# Mutating a minibinder against a Halomonas DUF3168 protein

Target, a DUF3168 domain-containing protein from Halomonas (possibly a single domain of it): MITDFYYICSQSSELQALLNDSNNDIKIFPILAPQGTGYPYIKYQTISVTTYSLLAHDDVADQVRVQVDIFAKKYSDTTSIAKEIRKTFKDLAKVEFRFEDFDNTALVYRYSLEIQFIQDVDFT

Starting binder, an 89-residue minibinder: NKLYEKIAEEIIDKIVDIIIDLDADEMVDFIYEQLKDYEMSEEEIEYVFKELAKKLSEKPQYKKKKNFVEHMLKDLFEEYKEKVKKANQ

Backbone model:
């Protein structure tokens, strides 16, 4: 199962401006960021995939739920990135706020979203 | 002395009720618009930000998040100071 979260974000010039490193690589990582990754960055992971069979038809769809965590040293960076994510996925997915907190060990903010996709499954 | 304390309480209650629904950029802008005409020193503005953090921490949305709120308002105060510095240039 392939989620489009990384690909969709990587196509956004606005998210690139907020998240690119010095090599113009967007700092969005599945599951874990490399040690020493500079802020801000995003970590994402698939929470669940639920497959639905549509009645009386061969159409099948997956509901994919993705947890998206934004890490930043400035609170305003977390809210700016979250706002841009909501804009990017406005017509593509449901975006829900999960929680926000401050990590006293890393001295960074964590802003957590859940994104819910519906994807057609190709059986041919 | 008593004047700025009185202004801070009135301003804090108004600001808290509004900023709870704002993002960070909007919070800084709103606080700036509320405070700019009072001719407050940096120390008086810092007092307002500390009182904002205290009052915001008392709201149900931030109960048990005092540490988060304190860090957030400290960052917003730094952004506020940069906004004032830019406006004076």
């Amino acid at each position: 199962m392939i989620t489009d979260f990384y690909y969709i974000c990587s196509q956004s010039s606005e998210l690139q401006a907020l998240l690119n490193d010095s090599n113009n690589d967007i700092k969005i990582f599945p599951i874990l960021a490399p040690q020493g990754t500079g802020y801000p960055y995003i970590k994402y992971q698939t929470i669940s995939v639920t497959t639905y069979s549509l009645l009386a038809h061969d159409d099948v769809a997956d509901q994919v739920r993705v947890q998206v965590d934004i890490f930043a040293k400035k609170y305003s960076d977390t809210t700016s990135i979250a706002k841009e994510i909501r804009k990017t996925f406005k017509d593509l997915a449901k975006v829900e706020f999960r929680f926000e907190d401050f990590d006293n060990t890393a001295l960074v903010y964590r802003y957590s979203l859940e994104i819910q996709f519906i994807q057609d499954v190709d059986f041919t | 002395n008593k004047l700025y304390e009185k202004i801070a309480e009135e301003i804090i209650d108004k600001i808290v009720d509004i900023i709870i629904d704002l993002d960070a950029d909007e919070m800084v802008d709103f606080i700036y618009e509320q405070l700019k005409d009072y001719e407050m020193s940096e120390e008086e503005i810092e007092y307002v930000f500390k009182e904002l953090a205290k009052k915001l921490s008392e709201k149900p949305q931030y109960k048990k998040k005092k540490n988060f709120v304190e860090h957030m308002l400290k960052d917003l105060f730094e952004e506020y100071k940069e906004k004032v510095k830019k406006a004076n240039q």

The site in question spans helical, strand and loop residues of the target. Y75, S76, T79, K83 and R86 are helical; F97, F99, E100, D101, F102, Y109 and Y111 lie in strands; and K73, K74 and N104 sit in loops. It offers a mix of aromatic rings, small polar groups and charges.

Every structure and binding outcome here was computed, and none was measured. Each variant was built on the best design so far and compared with it, beginning with the starting binder, which could not be placed reliably on the target. All mutations are in the binder.

## A24V and F68H

Combining A24V in helix 2 with F68H in helix 4 made the modelled interaction weaker. The first mutation added branched bulk, and the second replaced a hydrophobic ring with a smaller, polar one. Neither parent nor variant had a trustworthy position on the target, so contacts could not explain the loss. The starting design was kept.

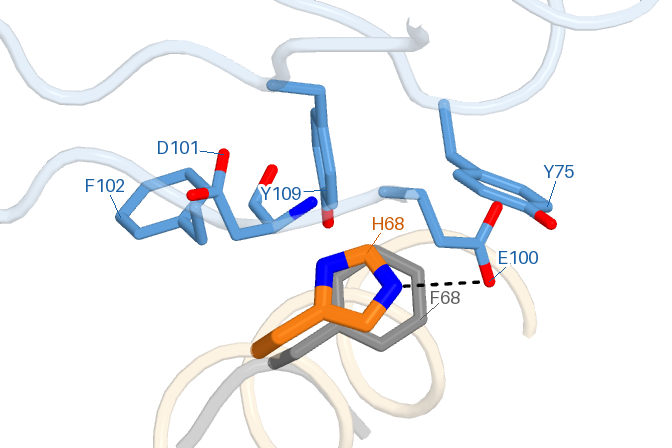
F68H near target Y75, E100, D101, F102 and Y109, with the old side chain in gray, the new one in orange and target residues in blue. These views use one predicted model apiece and draw its polar contacts as dashes; the description keeps to bonds found in a majority of the models.

## F68V and H71L

F68V with H71L, both in helix 4, was predicted to impair binding. Two rings gave way to aliphatic side chains, and position 71 lost the ability to hydrogen bond through its side chain. The binding geometry remained uncertain, leaving no way to apportion the effect.

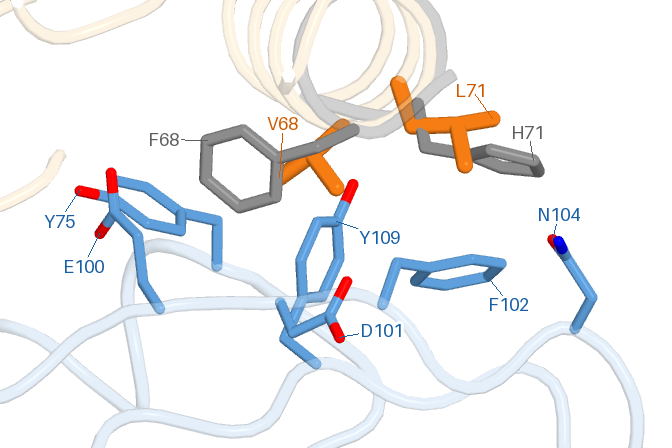
F68V and H71L beside target Y75, E100, D101, F102, N104 and Y109.

## A24V and D75E

The modelled interaction also weakened when A24V was paired with D75E in helix 4. Glutamate kept the negative charge but carried it one carbon farther out. A24V had now appeared in two unfavorable variants, though never alone, and there was no dependable complex to inspect.

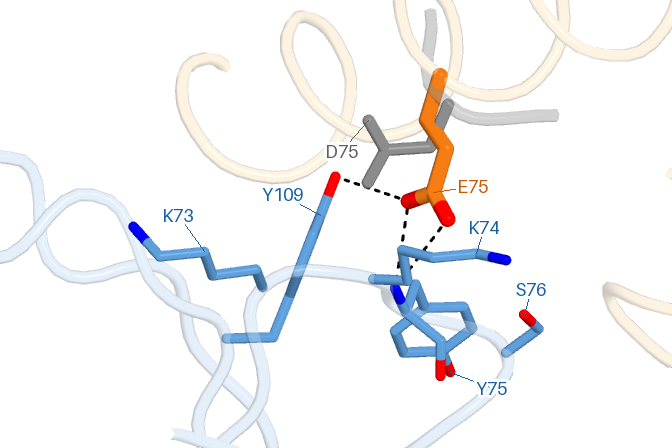
D75E with target K73, K74, Y75, S76 and Y109.

## K65L and N67E

Predicted binding fell with K65L, in a loop, and N67E, in helix 4. Together they removed a positive charge and added a negative one in a short stretch of the binder. That shift may have mattered, but the model gave no settled arrangement in which to check it.

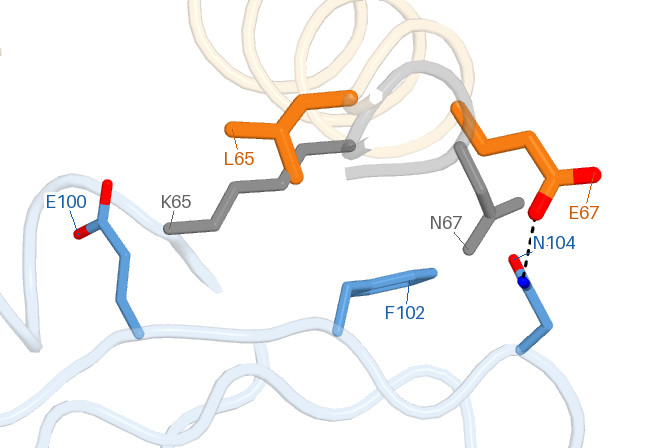
N67E and K65L near target E100, F102 and N104.

## E26Q and D75E

E26Q in helix 2, together with D75E, gave a weaker modelled interaction. Both were conservative mutations, one neutralizing an acid and the other lengthening one. The binder's placement was still unresolved, so the cause was unclear.

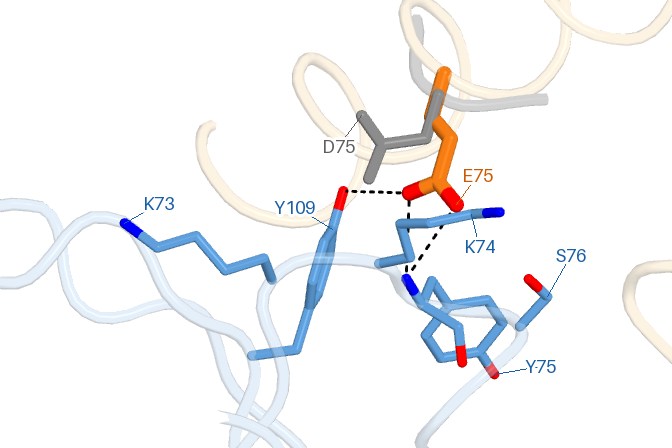
D75E alongside target K73, K74, Y75, S76 and Y109.

## D23V

On its own, D23V was predicted to impair binding. It replaced an acid in the loop just before helix 2 with a small, branched hydrophobic residue. Removing that charge did not produce a well-defined complex, and the starting design remained the best so far.

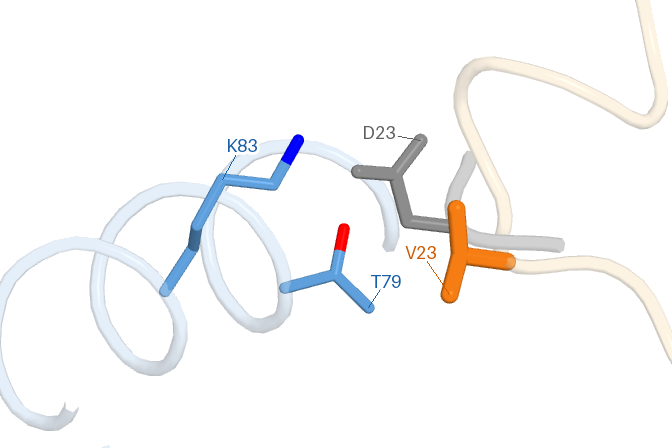
D23V next to target T79 and K83.

## D23T

With D23T, the modelled interaction became much stronger. The binder now adopted a credible position, with T23 resting against T79 and K83 on the target helix.

Threonine has nearly the shape of valine, with a hydroxyl in place of one methyl group. Since valine had not helped, branching and loss of charge were evidently not enough. The hydroxyl may have suited this polar surface or favored a useful loop shape, although no hydrogen bond from T23 to the target was seen. D23T was carried forward.

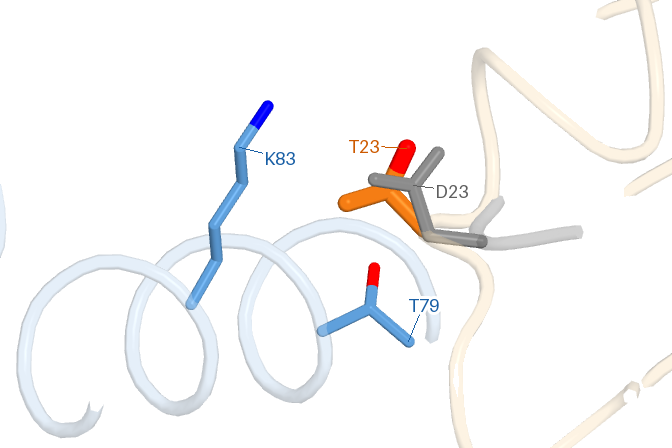
D23T next to target T79 and K83.

## I20F and E26R

I20F in the loop and E26R in helix 2 together weakened the modelled interaction sharply. F20 preserved what isoleucine had done, lying against target F97 and hydrogen bonding through its backbone to target Y111. Binder E26 had only grazed target K83, and R26 found no lasting partner.

Putting a positive charge near a lysine could have been repulsive, but this pair alone could not show which mutation was responsible.

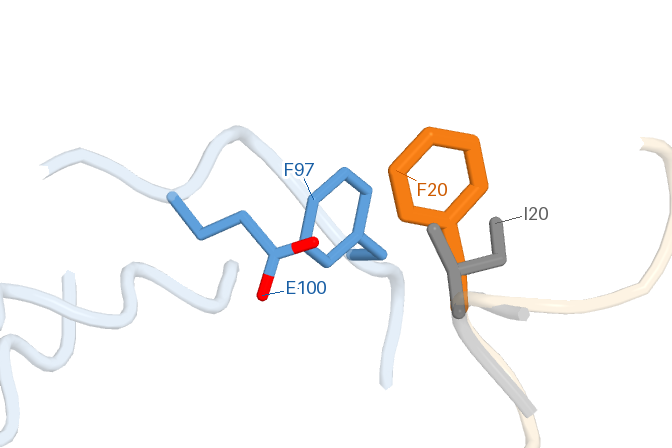
I20F with target F97 and E100.

## M72I

The single mutation M72I in helix 4 was predicted to impair binding severely. M72 had nestled against target Y75 and made a backbone hydrogen bond to target Y109. With isoleucine, the model no longer placed the binder with any certainty.

Both residues are hydrophobic and similar in size, so shape was the likely issue. Methionine is flexible and can bend along an aromatic ring, whereas isoleucine is branched close to the backbone.

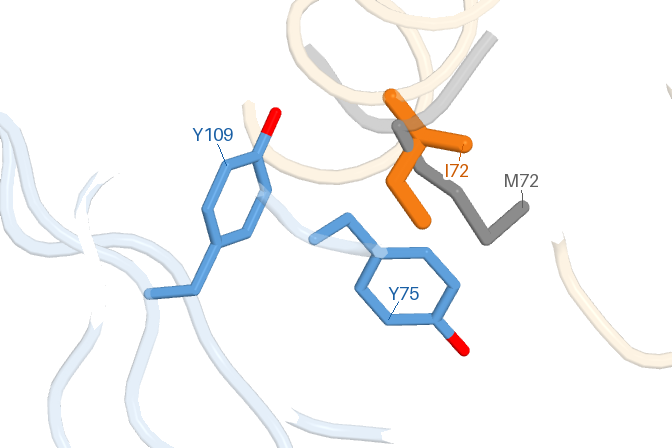
M72I beside target Y75 and Y109.

## N67Q

N67Q also made the modelled interaction far weaker. Binder N67 had formed a hydrogen bond with N104 in a target loop, and the glutamine variant lost its defined binding position altogether. The amide group was the same but sat one carbon farther out, which suggested that reach mattered here as well as hydrogen-bonding chemistry.

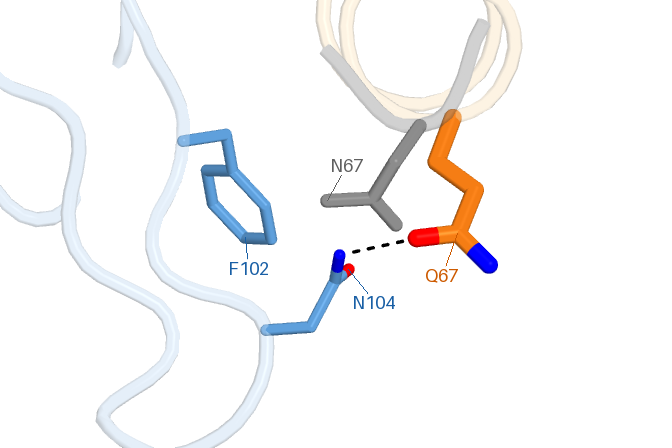
N67Q near target F102 and N104.

## I20F

Tested alone, I20F left predicted binding essentially unchanged. Phenylalanine kept the contact with target F97 and the backbone hydrogen bond to Y111, and it also reached target E100, to no evident benefit. The mutation was not adopted.

Its neutrality pointed to E26R as the likely source of the earlier loss, consistent with a positive charge being unwelcome near target K83.

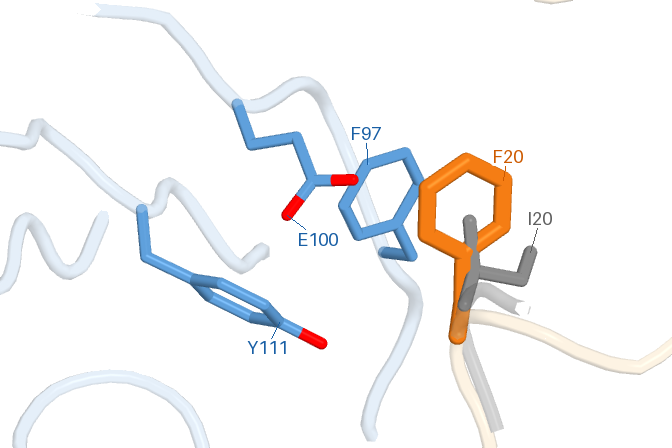
I20F among target F97, E100 and Y111.

## H71Y and D75L

Predicted binding dropped steeply with H71Y and D75L, both in helix 4. Binder H71 had lain against target F102 and Y109, with a hydrogen bond to N104 and a backbone hydrogen bond to Y109. Binder D75 had touched target Y75 and Y109, hydrogen bonding to the backbone of the former and also to Y109.

The variant could not be positioned reliably. Leucine cannot reproduce a carboxylate's hydrogen bonds, and tyrosine may have been too large for the histidine's space. Either or both could have caused the loss.

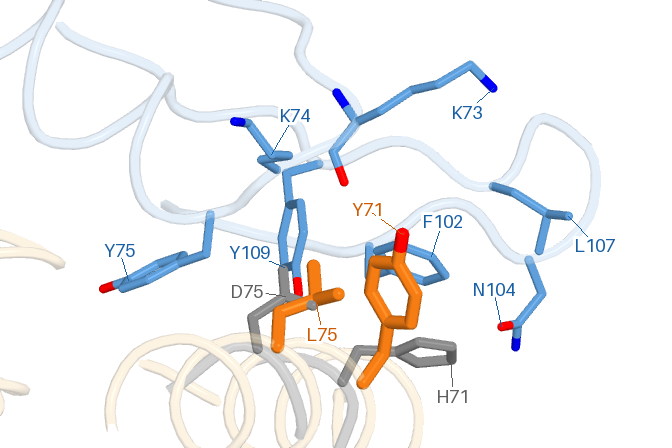
D75L and H71Y laid onto the earlier design's pose, with target K73, K74, Y75, F102, N104, L107 and Y109.

## D21Y and N67S

D21Y in the loop plus N67S in helix 4 was predicted to improve binding. D21 had made no persistent contact, while Y21 lay against target R86. S67 retained the hydrogen bond to target N104, and binder L76 gained a contact with target Y75.

An aromatic ring can pack well along an arginine side chain, making Y21 a plausible contributor, though the two mutations were not separated here. Serine showed that a shorter polar residue could still reach N104. Both were carried forward, joining D23T in the best design so far.

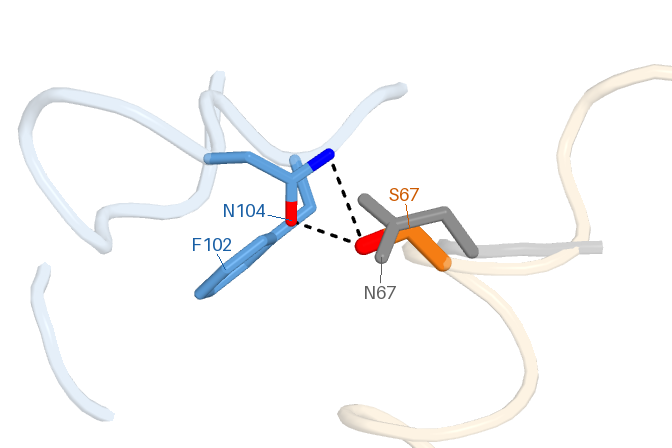
N67S near target F102 and N104.

## E26F and D75N

The combination of E26F and D75N left the modelled interaction much weaker. In the best design so far, binder E26 formed a salt bridge with target K83, and binder D75 still hydrogen bonded to the target's Y75 backbone and to Y109.

The variant had no convincing bound arrangement. Phenylalanine could not form the salt bridge, and asparagine turned one hydrogen-bond acceptor into a donor. Two acids were removed at once, so their individual importance remained open.

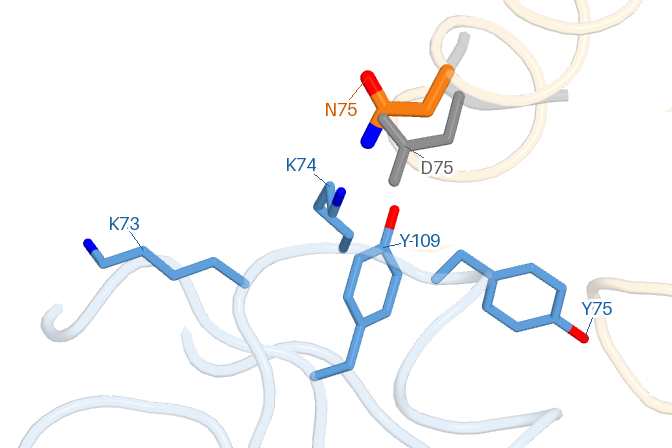
D75N laid onto the earlier design's pose, with target K73, K74, Y75 and Y109.

## T23L and H71L

T23L with H71L was predicted to impair binding greatly. T23 had contacted target T79 and K83, while H71 had contacted F102 and Y109, with a backbone hydrogen bond to Y109. After both became leucine, the binder's location was again uncertain.

The result fitted the earlier hint that a purely hydrophobic residue did not suit position 23. However, losing the flat histidine ring beside two target aromatics could equally have explained it.

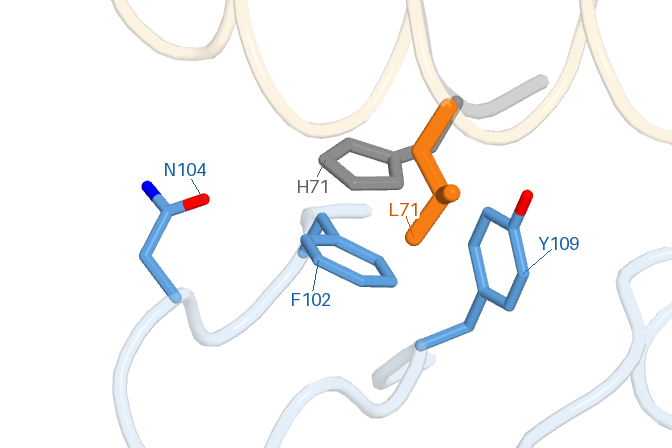
H71L laid onto the earlier design's pose, with target F102, N104 and Y109.

## S67N and E79D

S67N and E79D, both in helix 4, made no appreciable difference to the modelled interaction. Asparagine hydrogen bonded to target N104 just as serine had, and binder residue 79 only brushed target S76 with either acid.

Serine and asparagine thus looked interchangeable, which hinted that D21Y had supplied the earlier gain, although E79D kept this from being a clean test. Neither mutation was retained.

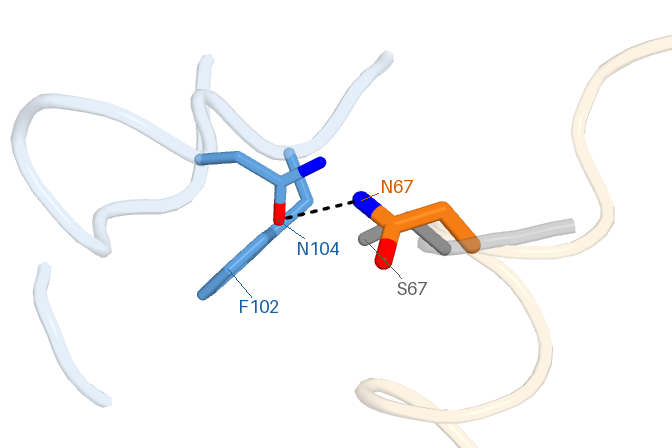
S67N near target F102 and N104.

## I20P and M27I

The modelled interaction got stronger with I20P in the loop and M27I in helix 2. P20 kept the contact with target F97 and the backbone hydrogen bond to Y111. I27 made only glancing contact with target Y75, where methionine had packed against it. Elsewhere, binder Y21 gained a contact with target F97, and binder Y62 lost a hydrogen bond to target E100.

Proline may have stiffened the loop in a shape that presented Y21 well, but the contacts did not clearly explain the gain, and neither mutation was tested alone. Both were kept.

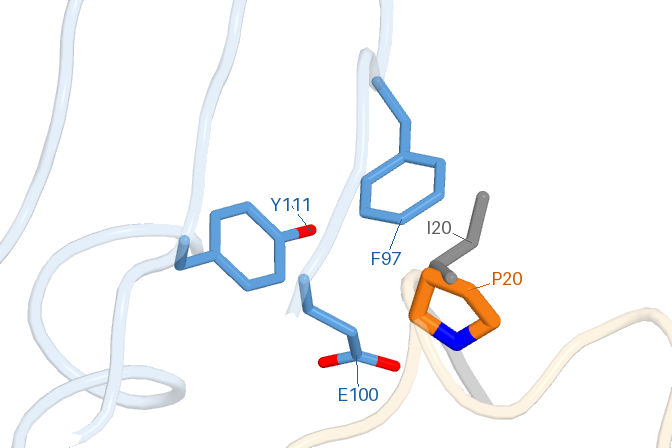
I20P among target F97, E100 and Y111.

## The resulting design

The best design overall carried I20P, D21Y, T23 from the D23T mutation, M27I and N67S. It had a confidently modelled interface and was predicted to bind far more strongly than the starting binder.

Final sequence: NKLYEKIAEEIIDKIVDIIPYLTADEIVDFIYEQLKDYEMSEEEIEYVFKELAKKLSEKPQYKKKKSFVEHMLKDLFEEYKEKVKKANQ

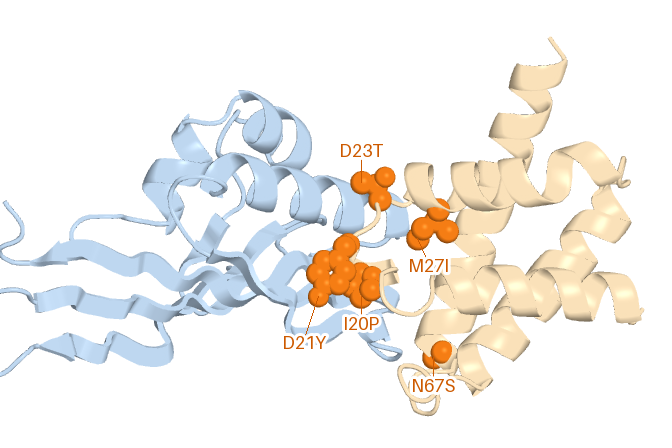
The whole final complex, with the target in pale blue, the binder in pale orange and side chains that differ from the start as orange spheres.

## What the predictions favor for this target

Binder helix 4 carried much of the interface, centered on target Y75, F102 and Y109. The predictions favored keeping aromatic F68 and H71, flexible M72 and the short acid D75, with L76 adding packing. Of these, only M72 was tested alone, so the case for the others rests on contacts and paired mutations. Position 67 suited a short polar residue, serine or asparagine, facing target N104.

The loop and the start of helix 2 formed the other patch. Threonine at 23, against target T79 and K83, gave the clearest predicted gain. Position 20 accepted several nonpolar residues against target F97, and tyrosine at 21 fitted against R86 and F97. Small A24 lay close to target Y75 and S76, and acidic E26 paired with K83.

The predictions argued against valine at 23, isoleucine at 72, glutamine at 67 and probably a positive charge at 26. Even conservative swaps deserve caution here, since one extra carbon or a new branch was enough to disrupt the modelled complex.